# Varying a minibinder against a bacterial cupin

The target was a cupin from a Gemmatimonadota bacterium, possibly one domain of the full protein.

Target sequence: MAAAREARQNGAAAEAGPDVKRFERPDRRLVFEQGSLEAIKVGGRMIGKGSYGPGWKWSRAAGGGGLPAHVGVVLSGRAKARERAGRETDLLPGDCFHLTTATDLRVVGYRPCEILYVSGVEGLMHKLQRQQ

Starting minibinder: MEDIKLEKAEKYIESDGSEVKAHEFSLKDGDKIDIYIEINRKKKKRKVFVFIETKDGVDKIYEKEYKLN

Predicted starting complex, target first:
């Protein structure tokens, strides 16, 4: 964290924020209705970025096969995770979440939602890919 | 899934008044992912940085600025 904090402060943060090339040239990219899911391989693991338009919903995109467990951070927009018992939890920018029992995930509002996946993106891609 | 760990979670205010949320995850092999989300309410902007820390250094793999609602 200290090295990254210093890098953030020492000029990279002062420039107009260029798109990072790794996600622009991902190792995997899946495009579907109202969204895309991109992944890069880092440290022997897949890190993902999901970009979902208004109205996007996991259960519609994945065809009802369940939501695989994953860890993510909301980068922008808003989403709701639905649990088996029907309770919904808001996921807002800056929220770090570990969904293990959620059955659905949906974009809320009129803005796109972007999520960084630090764990579990392969399972998400597998289910989404099977529906394409 | 079990080989990723949240090592640090911080919230703080920068000198310019920006609110910062920062998360650090450790990966196998000792690499780390650092995620910074800055909210500047005066300028109505949110900025996101993602870094990967490896034995070779720190790489920024994502940076984007969003307009607040």
């Amino acid at each position: 964290m200290a090295a990254a904090r210093e890098a953030r402060q020492n000029g990279a943060a002062a420039e107009a924020g260029p798109d990072v090339k790794r996600f622009e040239r991902p190792d995997r990219r899946l495009v579907f209705e109202q969204g895309s899911l991109e992944a890069i391989k880092v440290g022997g693991r897949m890190i993902g970025k999901g970009s979902y338009g208004p109205g996007w919903k996991w259960s519609r995109a994945a065809g009802g096969g369940g939501l695989p467990a994953h860890v993510g951070v909301v980068l922008s927009g808003r989403a709701k995770a639905r649990e088996r018992a029907g309770r919904e939890t808001d996921l807002l920018p800056g929220d770090c979440f570990h969904l293990t029992t959620a059955t659905d995930l949906r974009v809320v509002g009129y803005r796109p939602c972007e999520i960084l996946y630090v764990s579990g993106v392969e399972g998400l891609m597998h289910k989404l890919q099977r529906q394409q | 899934m079990e080989d990723i760990k949240l090592e640090k979670a911080e919230k703080y205010i920068e000198s310019d008044g920006s609110e910062v949320k920062a998360h650090e995850f450790s990966l196998k092999d000792g690499d780390k992912i650092d995620i910074y989300i800055e909210i500047n309410r005066k300028k109505k902007k949110r900025k996101v940085f993602v870094f990967i820390e490896t034995k070779d250094g720190v790489d920024k793999i994502y940076e984007k600025e969003y307009k607040l609602n």

All structures here were computer models, and every effect on binding was predicted from them rather than measured.

## 1. K47R

K47R, in the binder's fourth strand, left predicted binding about the same. Neither lysine nor arginine made steady contact with the target, so the change traded one positive side chain for another without an evident partner. The starting sequence remained the best design so far.

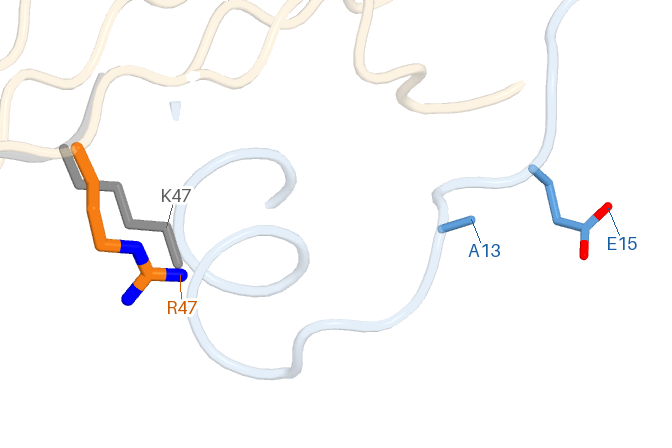
K47R near target Ala13 and Glu15, with the old side chain in gray, the new one in orange and target residues in blue. Only one of the repeated predictions is pictured each time, with dashes for its possible hydrogen bonds; some don't hold up in repeat predictions, and the text doesn't count them.

## 2. Y62K

With Y62K, computed binding went down sharply, and the change was dropped. Tyr62, in a binder loop, had packed against target Lys49 and Leu75 and hydrogen-bonded to Glu114. The variant could not be placed with confidence, so its contacts were unknown. A positive charge may have been unwelcome beside the target's Lys49 and greasy Leu75.

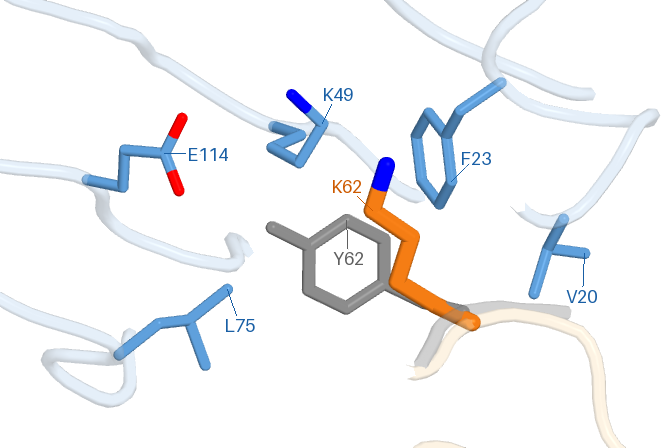
Y62K laid onto the earlier design's pose, with target Val20, Phe23, Lys49, Leu75 and Glu114.

## 3. I61L

I61L made little difference to the prediction. In the binder's fifth strand, Ile61 had only grazed target Val20, Arg22, Phe23 and Ile40. Leucine, equally hydrophobic but branched farther from the backbone, settled against Ile40. Meanwhile, binder Asp29 gained a salt bridge to target Arg45 and binder Asp3 lost its backbone hydrogen bond to that residue. Isoleucine stayed.

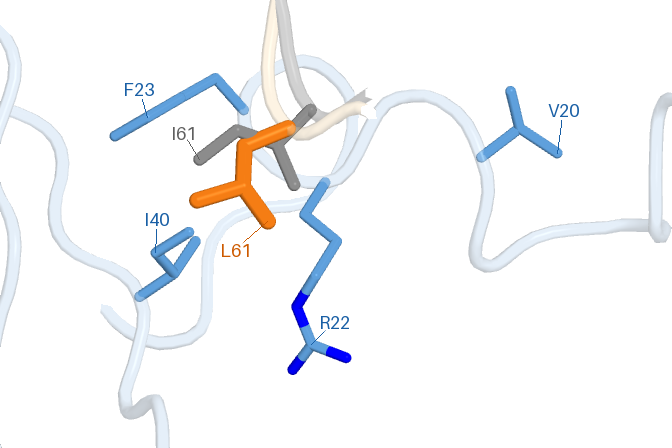
I61L beside target Val20, Arg22, Phe23 and Ile40.

## 4. D29E

Predicted binding held level with D29E. The binder's loop aspartate had just brushed target Gly43, and the longer glutamate found no lasting contact. Elsewhere, binder Glu2 gained a hydrogen bond to target Ser119, while binder Ile52 came off target Val42. The change was not kept.

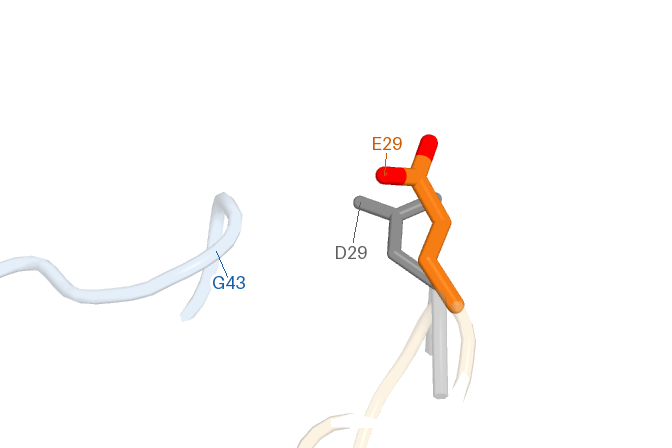
D29E near target Gly43.

## 5. R46Y

R46Y came out about even with the starting design in the prediction. Arg46, in the binder's fourth strand, had hydrogen-bonded to the backbone of target Leu75 and packed against Ser76 and Pro93. Tyrosine kept that bond and lay against Pro93 and Gly94, suggesting that the site did not need a positive charge. The whole pose also shifted, with binder Asp29 and Asp31 forming salt bridges to target Arg45, but to no net benefit. Arginine was retained.

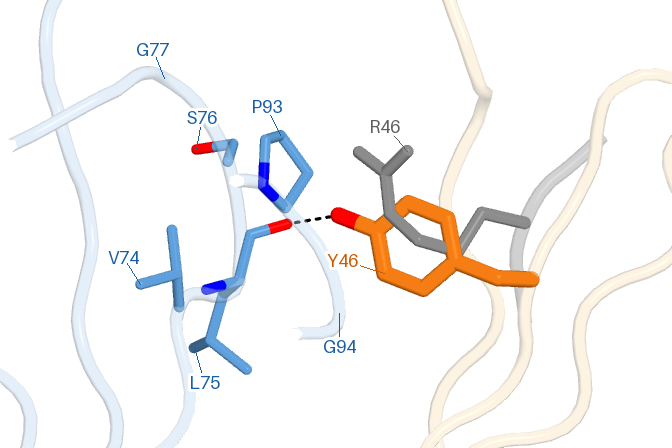
R46Y with target Leu75, Ser76, Pro93 and Gly94.

## 6. Y12W

Y12W had no clear effect on computed binding and was set aside. Tyr12, in the binder's first strand, had packed against Arg5 of the target's helix and hydrogen-bonded to both Arg5 and Arg8. Tryptophan kept only the packing. Aromatic rings sit well against arginine's flat, charged end, which may have been enough here.

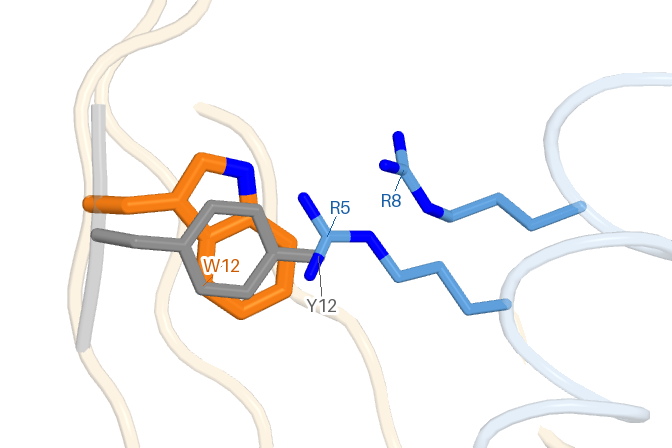
Y12W beside target Arg5 and Arg8.

## 7. Y12F

Y12F left the prediction essentially unchanged. Phenylalanine, lacking tyrosine's hydroxyl, gave up the hydrogen bonds but still rested on target Arg5. Together with the tryptophan variant, this suggested that those bonds contributed little, perhaps because water could replace them. The binder kept Tyr12.

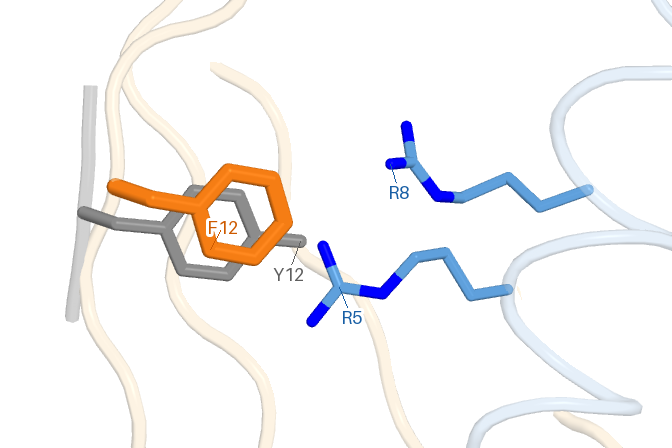
Y12F beside target Arg5 and Arg8.

## 8. D59V

D59V was predicted to improve binding. Asp59, in the binder's fifth strand, had made no steady target contact, whereas valine packed against Val20 on a target strand. Nearby, binder Ile61 gained a backbone-to-backbone hydrogen bond with target Phe23. Valine favors an extended backbone much more than aspartate does, so it may have helped the chains line up as well as adding hydrophobic contact. This became the best design so far.

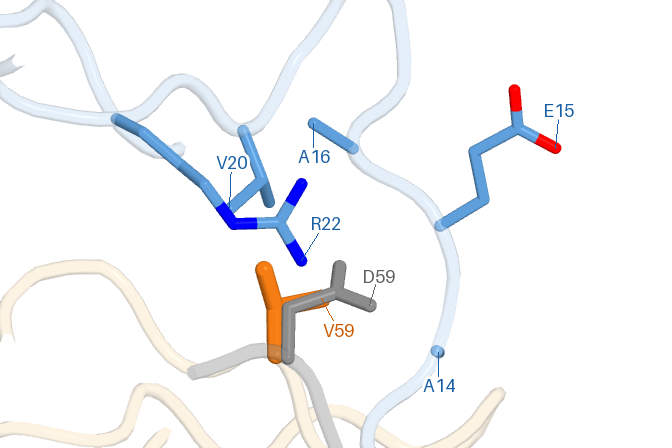
D59V with target Ala14, Glu15, Ala16, Val20 and Arg22.

## 9. D34E

Added to the D59V design, D34E came out behind in the prediction. Asp34, in the binder's third strand, had packed against target Ala4. Glutamate kept that contact and reached target Met1, packing against it and hydrogen-bonding to its backbone. However, binder Ala22 and Glu53 lost their own contacts with that methionine, and binder Val59 left target Val20. The longer side chain may have disturbed more than it added, and it was discarded.

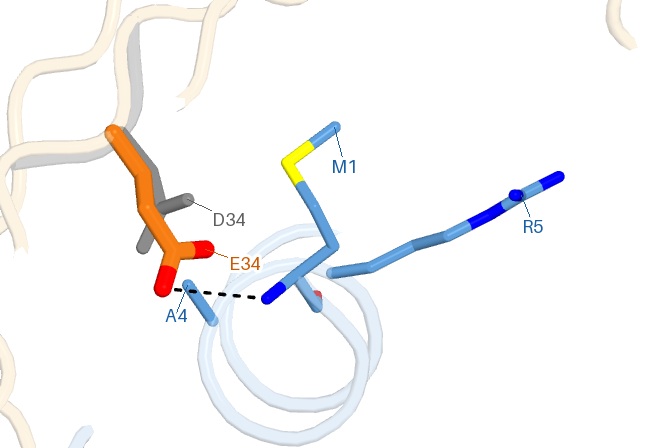
D34E with target Met1, Ala4 and Arg5.

## 10. E14W

Predicted binding was much weaker with E14W. Glu14, in the binder's first strand, had formed a salt bridge with target Arg8. Tryptophan packed against Arg8 and Gln9 instead, while binder Phe49 and Phe51 lost contact with target Arg8 and Ala7, respectively. Binder Lys60 also lost a backbone hydrogen bond to target Arg22. The bulky ring plausibly upset the way the target's helix lay on the binder. Glutamate stayed.

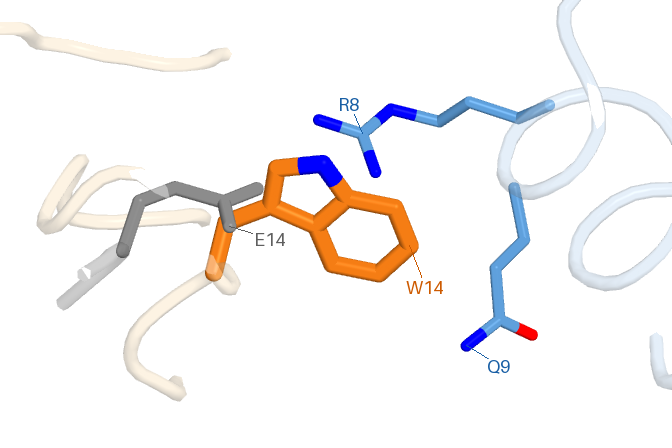
E14W beside target Arg8 and Gln9.

## 11. V50W

V50W was predicted to impair binding severely. Val50, in the binder's fourth strand, had packed against target Leu116 in the starting model. No reliable pose emerged for the variant, leaving the cause uncertain, but a site suited to valine may have lacked room for tryptophan's double ring. The D59V design remained the best so far.

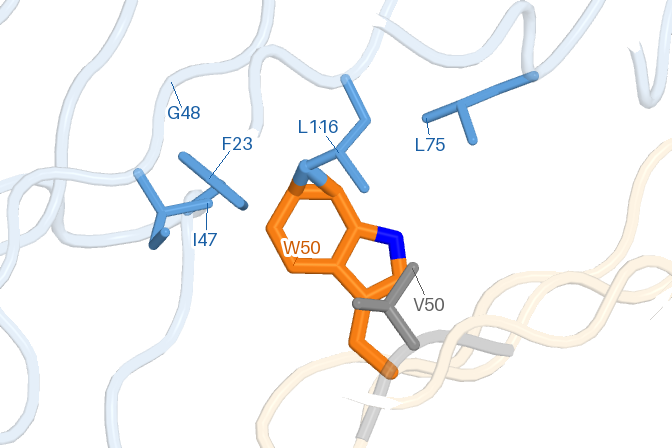
V50W with target Phe23, Ile47, Gly48, Leu75 and Leu116.

## 12. H23Y

H23Y came out far ahead in the prediction. His23, in the binder's second strand, had hydrogen-bonded to the backbone of target Gly94. Tyrosine preserved that bond while packing against target Val73 and Cys96. Its larger, less polar ring probably covered this hydrophobic patch better without giving up the polar contact. Binder Ile37 and Ile61 also gained packing on target Gly94 and Phe23, respectively. The best design so far now carried D59V and H23Y.

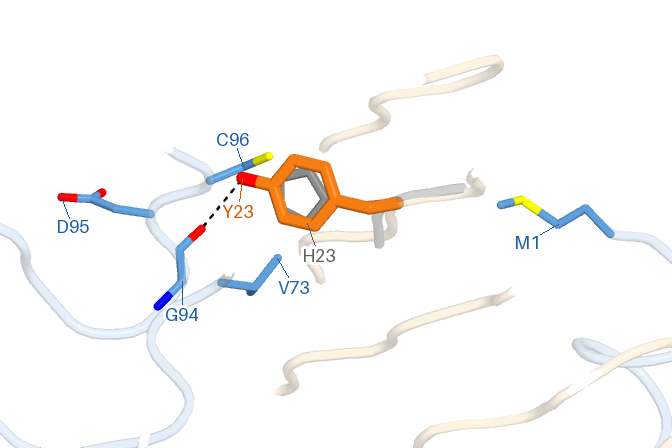
H23Y with target Val73, Gly94, Asp95 and Cys96.

## 13. E63L

Computed binding went up with E63L. Glu63, in a binder loop, had no steady partner on the target, but leucine packed against target Phe23 and Leu75. Those nonpolar side chains offer little to a carboxylate, so a hydrophobic replacement probably suited them better. Other contacts rearranged: binder Ile52 took over from Ile33 on target Ile47, and binder Tyr23 came off target Val73. Leu63 was carried forward.

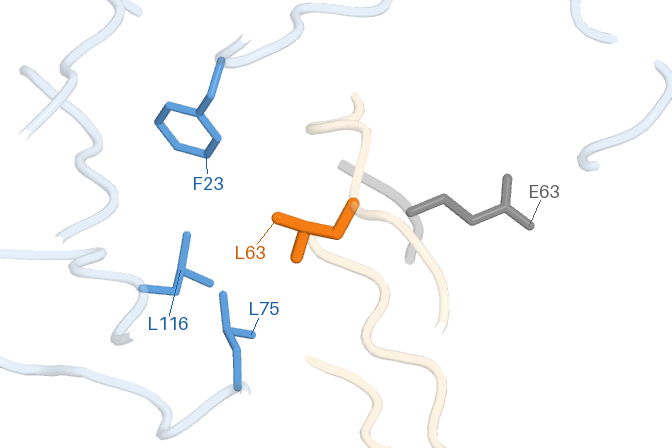
E63L with target Phe23, Leu75 and Leu116.

## 14. R46M

R46M made predicted binding stronger. Binder Arg46 had been hydrogen-bonding to the backbone of target Leu75 and packing against Pro93. Methionine gave up the bond and packed against both residues. Tyrosine, tried on the starting design, had kept the bond and brought no gain, so the advantage may have come from a flexible, nonpolar chain fitting against Leu75. R46M joined D59V, H23Y and E63L in the best design so far.

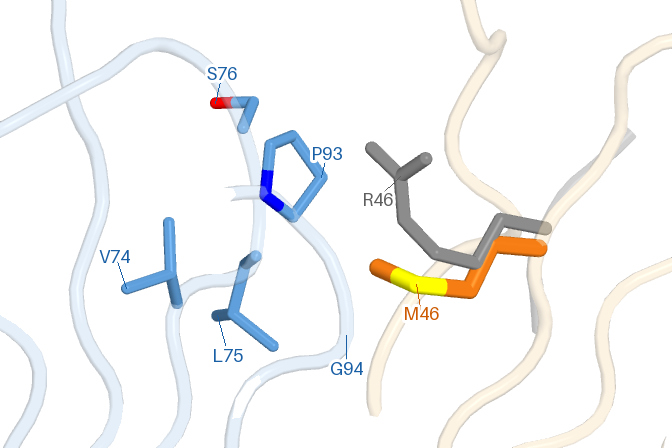
R46M with target Leu75, Ser76, Pro93 and Gly94.

## 15. D31P

With D31P, computed binding barely moved. Asp31, in the binder's third strand, had packed against target Arg45 and formed a salt bridge with it. Proline packed against Arg45 and Gly43 but could not pair with the charge, and binder Glu2 and Asp29 lost their bridges to Arg45 too. New contacts, including a backbone hydrogen bond from binder Lys28 to that arginine, may have compensated. The change was not adopted.

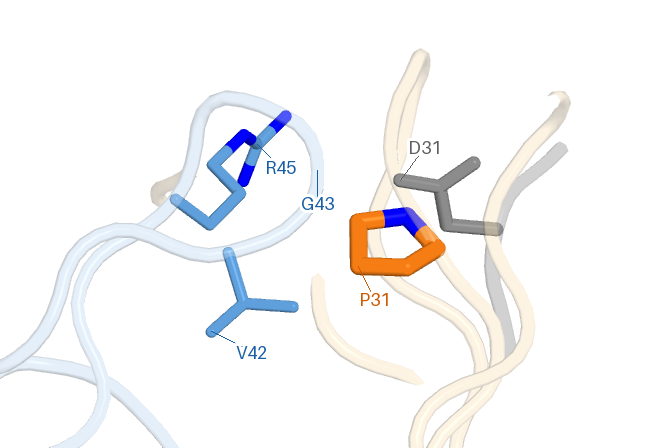
D31P with target Val42, Gly43 and Arg45.

## 16. L27F

L27F neither helped nor hurt appreciably in the prediction. Leu27, in the binder's second strand, had packed against target Arg45, and phenylalanine did the same. The ring found no additional partner, and binder Glu2 lost its salt bridge to that arginine. Either hydrophobic side chain seemed adequate, and leucine remained.

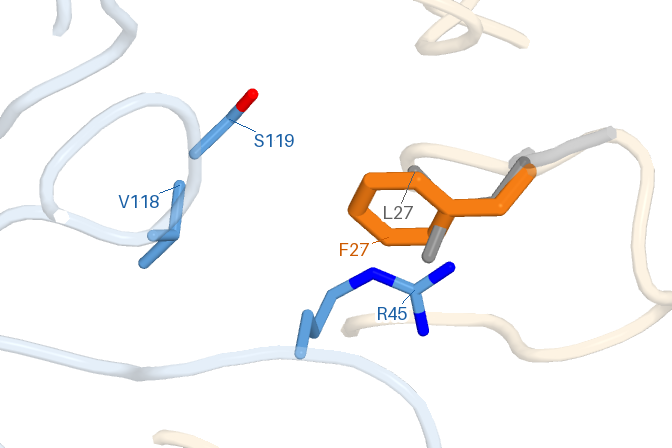
L27F with target Arg45, Val118 and Ser119.

## 17. E2D

Predicted binding was about the same with E2D. Glu2, near the binder's N-terminus, had formed a salt bridge with target Arg45. The shorter aspartate instead packed against target His98 and hydrogen-bonded to it. This end of the chain apparently could swap one polar partner for another at little cost. Glu2 was kept.

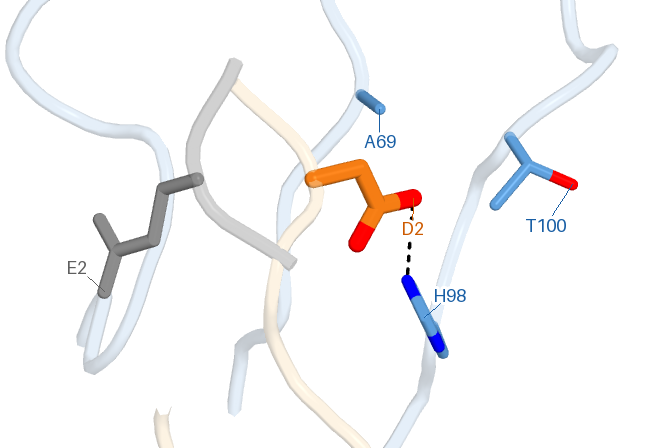
E2D, with the old binder laid onto the new pose, near target Ala69, His98 and Thr100.

## 18. E14D

E14D finished level with the best design so far in the prediction and was not taken forward. The shorter acid lost binder Glu14's salt bridge to target Arg8 and made no steady contact in its place. That bridge therefore looked dispensable, at least in this design, pointing to bulk as the likelier reason for tryptophan's earlier penalty.

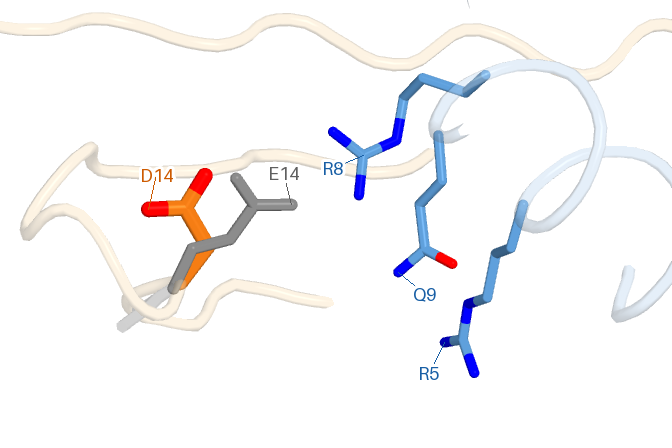
E14D with target Arg5, Arg8 and Gln9.

## 19. Y62M

Y62M produced no clear shift in computed binding, and tyrosine stayed. By now, binder Tyr62 had left its starting partners: it packed against target Arg22 and made a backbone-to-backbone hydrogen bond with target Lys21. Methionine kept both contacts and added packing on target Val20. A backbone bond needs no particular side chain, which may explain the tolerance. Lysine had been tried in a different setting, so the contrast could reflect either its charge or the changed surroundings.

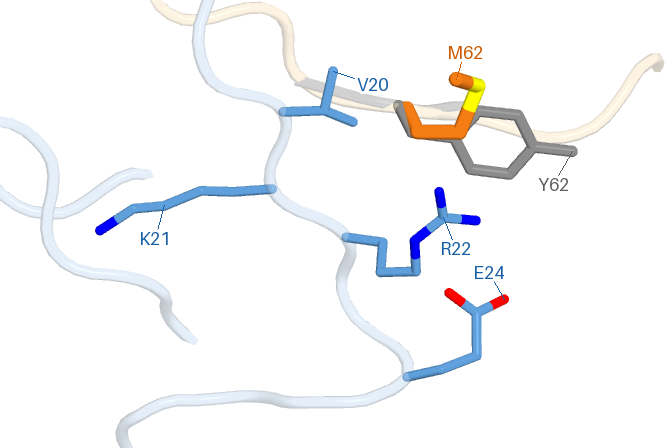
Y62M with target Val20, Lys21, Arg22 and Glu24.

## What this target wants from a binder

The best design overall combined H23Y, R46M, D59V and E63L. It had a confidently modelled interface and much stronger predicted binding than the start.

Final sequence: MEDIKLEKAEKYIESDGSEVKAYEFSLKDGDKIDIYIEINRKKKKMKVFVFIETKDGVVKIYLKEYKLN

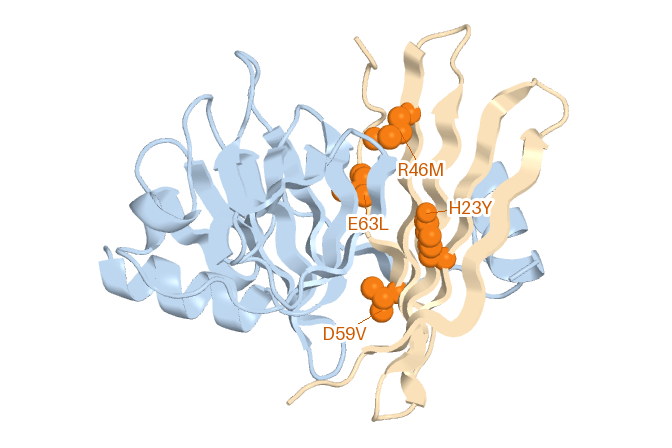
The final complex, with the target in pale blue, the binder in pale orange and side chains that differ from the start as orange spheres.

The predictions favored covering the target's hydrophobic surface with side chains of suitable size. On the binder, that meant tyrosine at position 23 against target Cys96, methionine at 46 against Leu75 and Pro93, and leucine at 63 against Phe23 and Leu75. Binder Phe25, Ile33, Ile35, Ile37, Val48 and Ile52 supplied further nonpolar packing, though they were never varied.

Valine was favored at binder position 59, in a stretch that ended up paired with the target's backbone through binder Val58, Lys60 and Tyr62, opposite target Asp19 and Lys21. The target's helix rested on binder Tyr12, Tyr36, Phe49 and Phe51, and all three aromatic residues tried at position 12 served about equally well.

Individual salt bridges to target Arg8 and Arg45 seemed to matter less, since several were lost without a clear predicted cost. The predictions argued against tryptophan at binder positions 14 and 50, a longer acid at 34 and, at least in the starting design, lysine at 62. Above all, they favored replacing charged or polar side chains that faced greasy patches with more hydrophobic ones that fit the available space.